Mutating a nanobody against a Bacteroidota N-acetyltransferase domain protein

The surface covered by this nanobody was the exposed face of a helix, with its neighbouring loops, on an N-acetyltransferase domain-containing protein from Bacteroidota. None of the binders was made or assayed, so structures and outcomes alike are predictions.

Target sequence: MNVEVKLIESDLNIISNQLIQFMFEINQSNIPALGPLKSLVHVKELCLDSKYIIYVKNDADYIGFAVVMNNNSNYQSLNYQYFKRKFTNFLYVDRVAVVDKAQRMGVGSRIYKKLYEISSNASVPLCCEVNTIPLNQQSLDFHSKQKFEIIEELKFGKKRVAMQVKY

Starting nanobody: EVQLQESGGGLVQAGGSLRLSCAASGSIFNIVSMGWYRQAPGKQREVVAVIWSDGSKDYVDSVKGRFTISRDNAKNTVYLQMNSLKPEDTAVYYCNVALRRGGIVREWGKGTLVTVSS

Here is the predicted structure of the unmutated complex.
Amino acid sequence: MNVEVKLIESDLNIISNQLIQFMFEINQSNIPALGPLKSLVHVKELCLDSKYIIYVKNDADYIGFAVVMNNNSNYQSLNYQYFKRKFTNFLYVDRVAVVDKAQRMGVGSRIYKKLYEISSNASVPLCCEVNTIPLNQQSLDFHSKQKFEIIEELKFGKKRVAMQVKY
Amino acid sequence: EVQLQESGGGLVQAGGSLRLSCAASGSIFNIVSMGWYRQAPGKQREVVAVIWSDGSKDYVDSVKGRFTISRDNAKNTVYLQMNSLKPEDTAVYYCNVALRRGGIVREWGKGTLVTVSS
């Protein structure tokens, strides 16, 4: 077993079709916690608009990914735009997904360790949101353990989200 | 600076066809993609079809087999052939170009309205 965390500067590099397919499949299996991706082109567009893609392999198998934006990303999300109004420079975690069979392997923690290394080296806050309606208690607990602070709770239509920052 | 001019929108009955055109002019070097996006009333703008710099094409599932994207590189023009139109295709259709300028820069057209009556 060889778990490796990899980083792609997705604004500079083409993401492989195999990784795109994996991201699509695992994203769809994590709805409603993650926003839906309607097709493979939607995944490709998300990657194009991101700053980084993080992916995790166990030997040859993909087991997790993250999509990360920065202050210069061309991204329309209301959640992202909230952080862009709050901070001149920041990293924004748009989504993180881990396959079910790898949930007990600390993959999420390894991804966030890498993310915090990046944000710390750049001296920028690490930002994300977690649904409170519909309730995502697992993610709220995870981010609390990762030392994120909730700075505001916002309503977007029928959803509510906790806006979170780690300095 | 890049300017995008869409044309070809209009009113059509369900089952009909339309062809959208988008001509790009100005500083249009280092194109990564050109594409069509649409926004229905009360909805977020969504991708419809993209043609990439290597010539590959992608479509959202709801339009596969009905819509065809193409590009005339000599004219810097992208087209969307829309066949078998449905009322759910009613939207403002926007042209977009993605350009590499150290990072990705997107430029948008003003949009062209497509109305599909039942």

Numbering runs sequentially along each chain, with no antibody scheme. The target helix presented hydrophobic V41 and L48 among charged K44, E45 and D49. The nanobody met it with its CDR loops and with framework residues, including Y37 and V47. Below, target residues are marked as such, all others are the nanobody's, and "the parent" means the best design up to that point.

The first mutant combined V32F and D58Y. In CDR1, V32 rested against target L48, while D58 in CDR2 lay against target V41 and K44 and formed a salt bridge with the lysine. The pair was a large predicted loss for binding, with no reliable binding mode. Added bulk and the missing negative charge were both plausible causes.

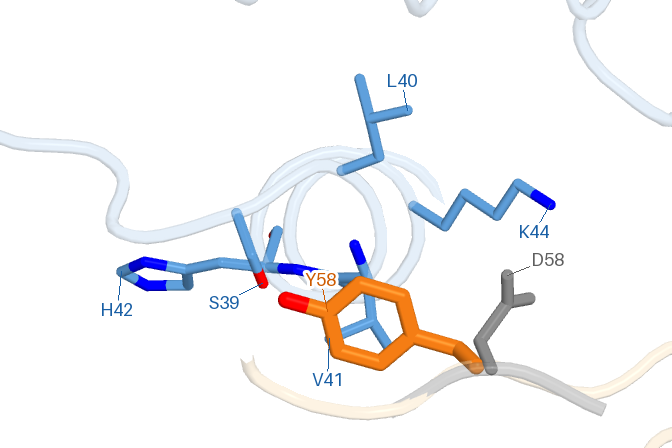
D58Y overlaid on the parent's pose near target V41 and K44, with the old side chain gray, the new one orange and target residues blue. Dashes in these pictures mark polar contacts in a single prediction; the text counts only contacts that most of the models share.

Next came G102S and R106G in CDR3. G102 had no lasting contact, whereas R106 formed salt bridges with target E45 and D49. Carrying these, the binder was severely impaired in predicted binding and could not be placed with confidence. Glycine presumably left both acids without their positive partner.

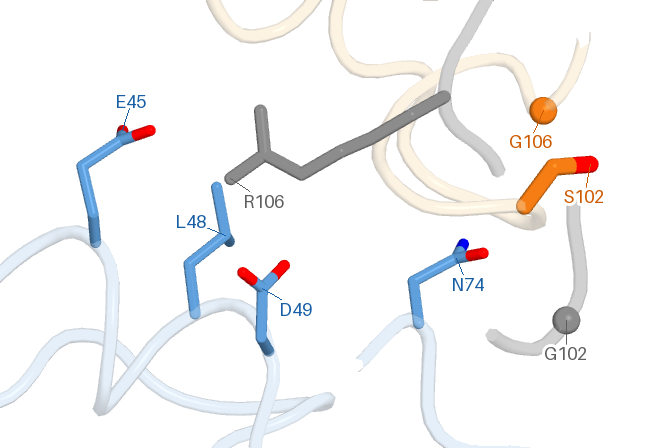
R106G and G102S on the parent's pose, near target E45 and D49.

D58H, Y59F and R106V changed both of those salt-bridging residues, plus a CDR2 tyrosine that grazed target S39 and V41. Set against the parent, this mutant's computed binding was far inferior, and its orientation uncertain. Losing the charge pairs probably mattered more than losing the tyrosine hydroxyl.

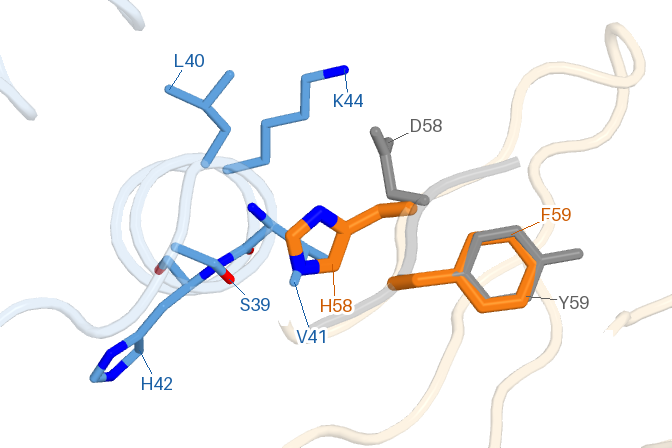
D58H and Y59F on the parent's pose, near target S39, V41 and K44.

W52M came with G103Y and I104R. W52 in CDR2 covered target K44 and L48. In CDR3, G103 skimmed target D11, and I104 leaned on target L48 while its backbone hydrogen-bonded to target N74. Introduced into the parent, the three produced a large loss in modelled binding, and no dependable complex emerged. Methionine may have been a poor substitute for the broad indole ring, though either CDR3 mutation could also have been responsible.

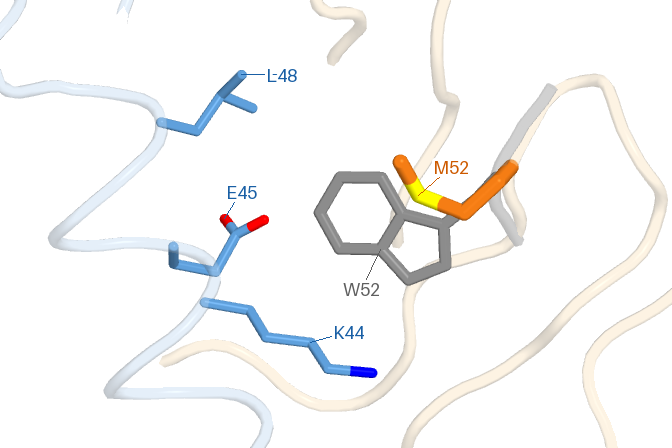
W52M on the parent's pose, near target K44, E45 and L48.

A98M, G102M and I104N all fell in CDR3, where A98 lightly touched target L48, I104 sat against it and G102 was free. The set was a heavy predicted loss for binding, without a trustworthy pose. Methionine at 98 might have crowded the leucine just as asparagine withdrew hydrophobic cover from it.

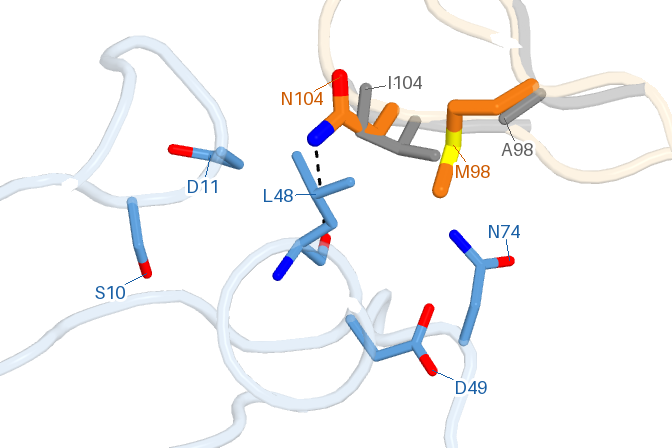
I104N and A98M near target D11, L48 and N74.

V32L and R106T altered a contact with target L48 and the bridges to target E45 and D49. With them, the binder was expected to bind much more poorly than the parent, and its position was unresolved. Threonine, short and uncharged, was unlikely to engage both acids.

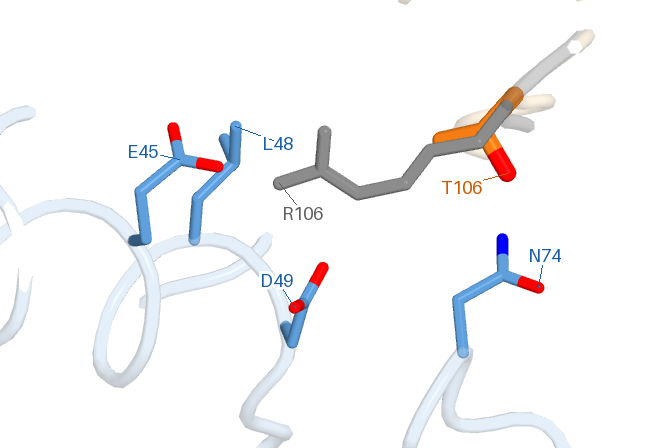
R106T on the parent's pose, near target E45 and D49.

Y59L, I104V and R106K replaced, respectively, a light contact with target S39 and V41, a side chain on target L48, and the arginine between the two acids. This mutant's predicted binding was far inferior to the parent's, with no convincing pose. Keeping the positive charge was not enough in this combination, perhaps because lysine lacks arginine's wide array of hydrogen-bond donors.

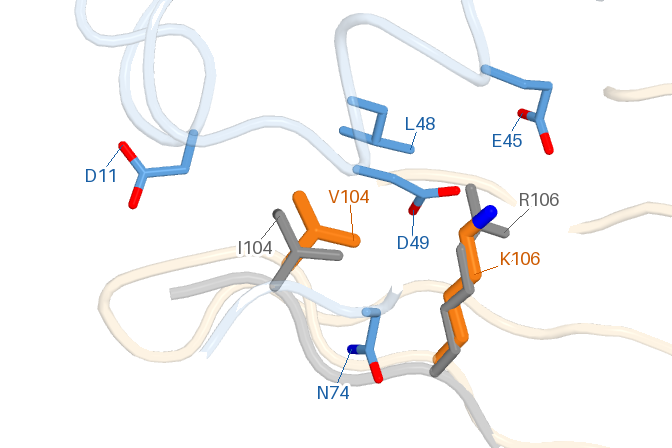
R106K and I104V on the parent's pose, near target E45, L48 and D49.

D58K reversed the charge facing target K44, and V105I enlarged a CDR3 residue that just reached target N74. Together they produced a steep loss in computed binding and left the placement in doubt. Repulsion between the two lysines was the simplest reading.

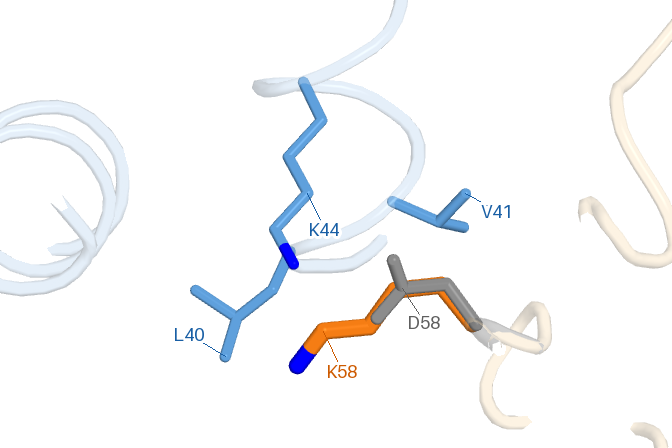
D58K on the parent's pose, near target V41 and K44.

V32I, S33A and V105I each added or removed one heavy atom. In CDR1, V32 lay on target L48 and S33 brushed it, while V105 brushed target N74. The trio was a predicted loss for binding, though a smaller one than before. I32 only grazed the leucine, A33 and I105 held no stable contacts, and I104 lost its backbone bond to target N74. New contacts from W52 to target L12 and from R100 to target D11 apparently did not compensate.

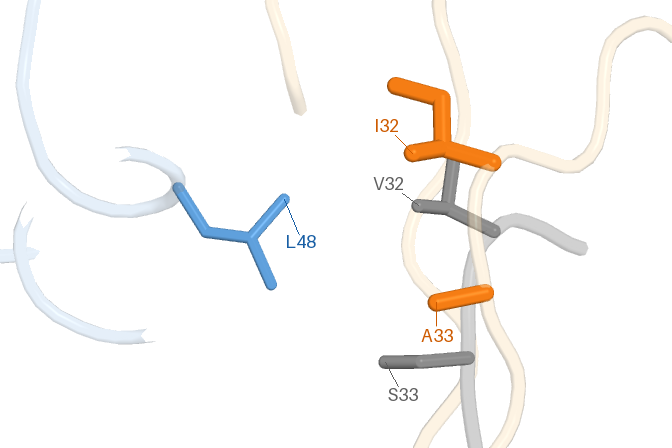
V32I and S33A beside target L48.

V32M and I104L reshaped two side chains on target L48, and V50T put a hydroxyl on a CDR2 residue at the fringe of target V41 and E45. Carrying all three, the binder was greatly impaired in modelled binding, with no well-defined complex. Shape may have mattered around the leucine as well as hydrophobicity, although V50T could have contributed.

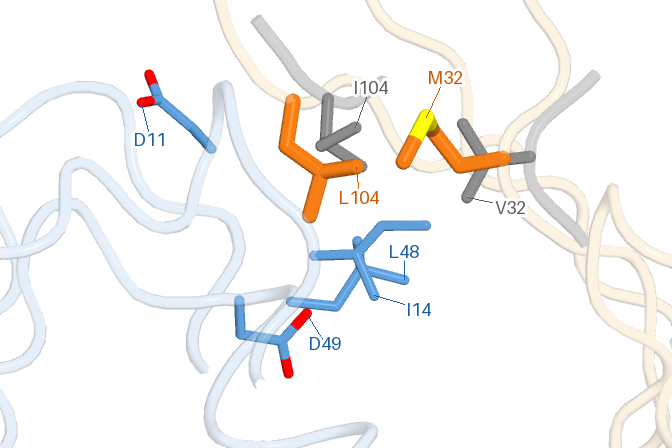
I104L and V32M near target D11, I14 and L48.

Y59W and I104Y placed larger aromatic groups at the light contact with target S39 and V41 and at the firmer one with target L48. Compared with the parent, predicted binding was much weaker. No reliable pose was found, so crowding was only a guess at the cause.

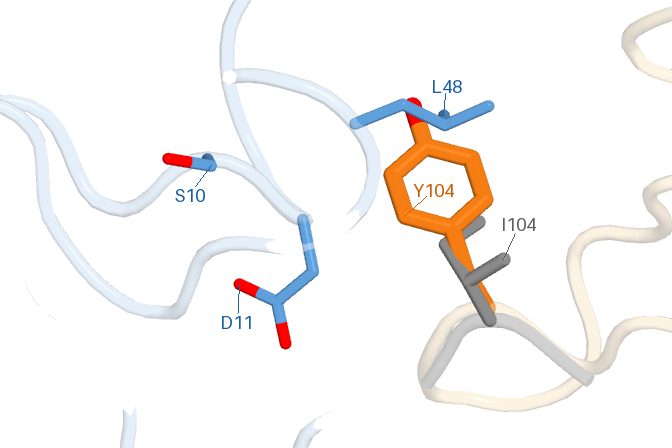
I104Y near target S10, D11 and L48.

K57T, A98V and I104H followed, still on the starting sequence. K57 in CDR2 had no persistent contact, A98 grazed target L48, and I104 touched target L48 and N74. These mutations produced a gain in predicted binding, and the mutant became the parent. H104 lay against target D11 and L48, hydrogen-bonded to the backbone of target S10 and L48, and made a backbone-to-backbone bond with target D11. V98 still touched the leucine only lightly, T57 stayed free, and V32 lost its packing. Histidine's compact, polar ring probably suited the junction of loop and helix, but it was never tried alone.

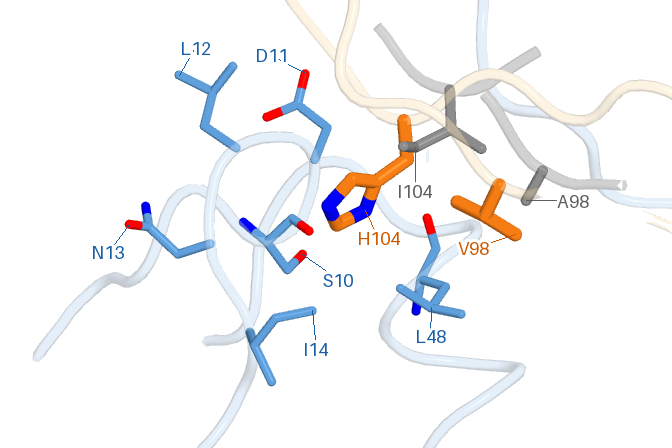
I104H and A98V near target S10, D11 and L48.

On this new parent, D58L and R106Y exchanged the partners of target K44, E45 and D49 for uncharged residues. The pair was a major predicted loss for binding, with no credible binding mode. Hydrophobic and aromatic surface seemed unable to stand in for complementary charge.

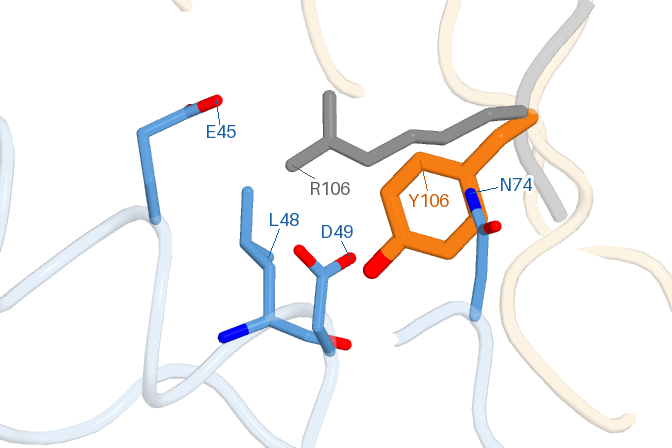
R106Y on the parent's pose, near target E45 and D49.

F29S and I31L changed two CDR1 residues that made no sustained contact with the target. Carrying them, the binder was improved in predicted binding, and both were kept in the next parent. Neither new side chain engaged the target. Elsewhere, W52 reached target L12 and R100 formed a salt bridge with target D11, while H104 lost its backbone bond to that aspartate. D58 stopped packing against target K44 but kept the salt bridge. The loops may have shifted, but the contacts did not explain the gain, since the same two had appeared in the V32I mutant.

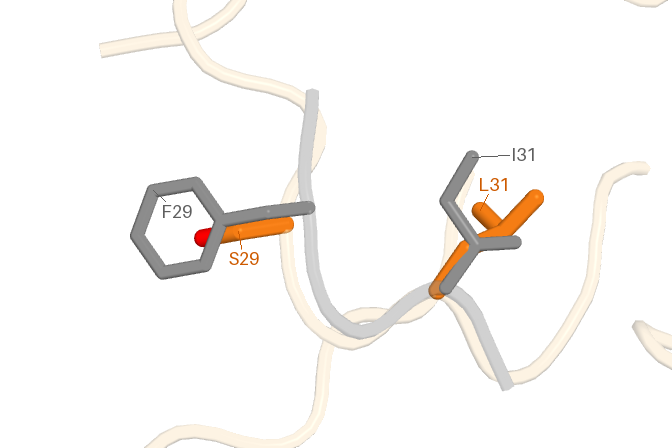
F29S and I31L, with no target residue close enough to draw.

D58E lengthened the acid beside target V41 and K44, and R106S removed the arginine paired with target E45 and D49. Against the updated parent, computed binding was far inferior and the pose unreliable. The missing arginine could have accounted for this, leaving open whether glutamate alone would be tolerated.

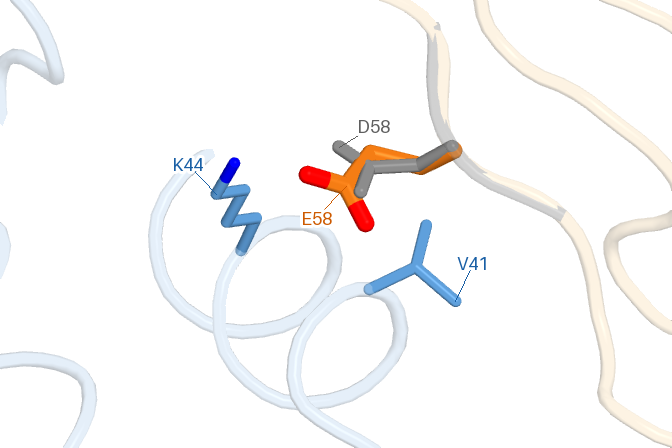
D58E on the parent's pose, near target V41 and K44.

S33W, W52Y and R100Y replaced the serine that brushed target L48, the tryptophan spanning target L12, K44 and L48, and the CDR3 arginine paired with target D11. Introduced into the parent, they produced a loss in predicted binding. W33 spread over target L12, K44, E45 and L48, while Y52 touched and hydrogen-bonded to target K44 alone. Y100 rested on target D11 and bonded to target E9. V32 also reached target L12, the G102 backbone bonded to target K51, and H104 bonded to the backbone of target S10. These additions may have been worth less than the original tryptophan packing and salt bridge.

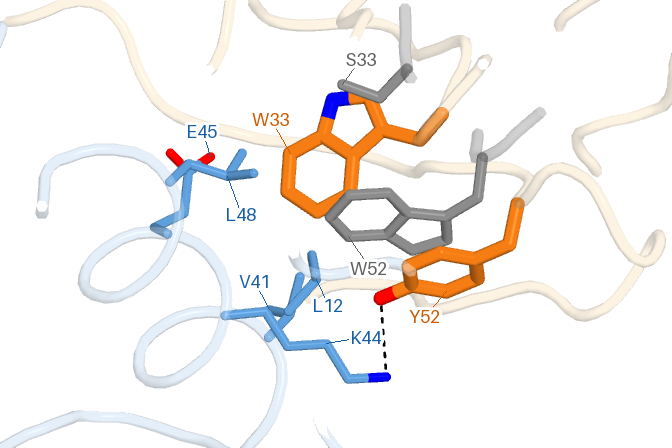
W52Y and S33W near target L12, K44, E45 and L48.

The best design overall carried F29S, I31L, K57T, A98V and I104H. Its predicted binding was far better than that of the starting nanobody, with moderate confidence in the modelled interface.

Final nanobody: EVQLQESGGGLVQAGGSLRLSCAASGSISNLVSMGWYRQAPGKQREVVAVIWSDGSTDYVDSVKGRFTISRDNAKNTVYLQMNSLKPEDTAVYYCNVVLRRGGHVREWGKGTLVTVSS

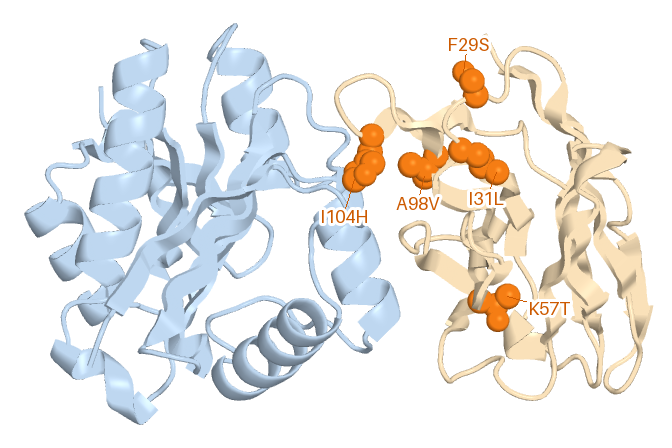
The final complex, with the target pale blue, the nanobody pale orange and side chains that differ from the start as orange spheres.

The predictions favored a binder that matched this target's charges: aspartate at 58 for target K44, arginine at 106 for target E45 and D49, and arginine at 100 for target D11. Around target L48 they favored tryptophan at 52, a small hydrophobic valine at 98, and histidine at 104, which could both pack and hydrogen-bond to the backbone. The unmutated framework completed the interface, with Y37 bonded to target E45 and V47 against target V41, H42 and E45.

The modelled results argued against replacing D58, R106 or W52, or enlarging V32, since every mutant that did so fared worse. The same held for the replacements tried at 104 other than histidine. Because mutations always came in groups, these preferences were inferences, but they pointed toward preserving the charge pairs and the fit around target L48, and away from trading either for more aromatic contact.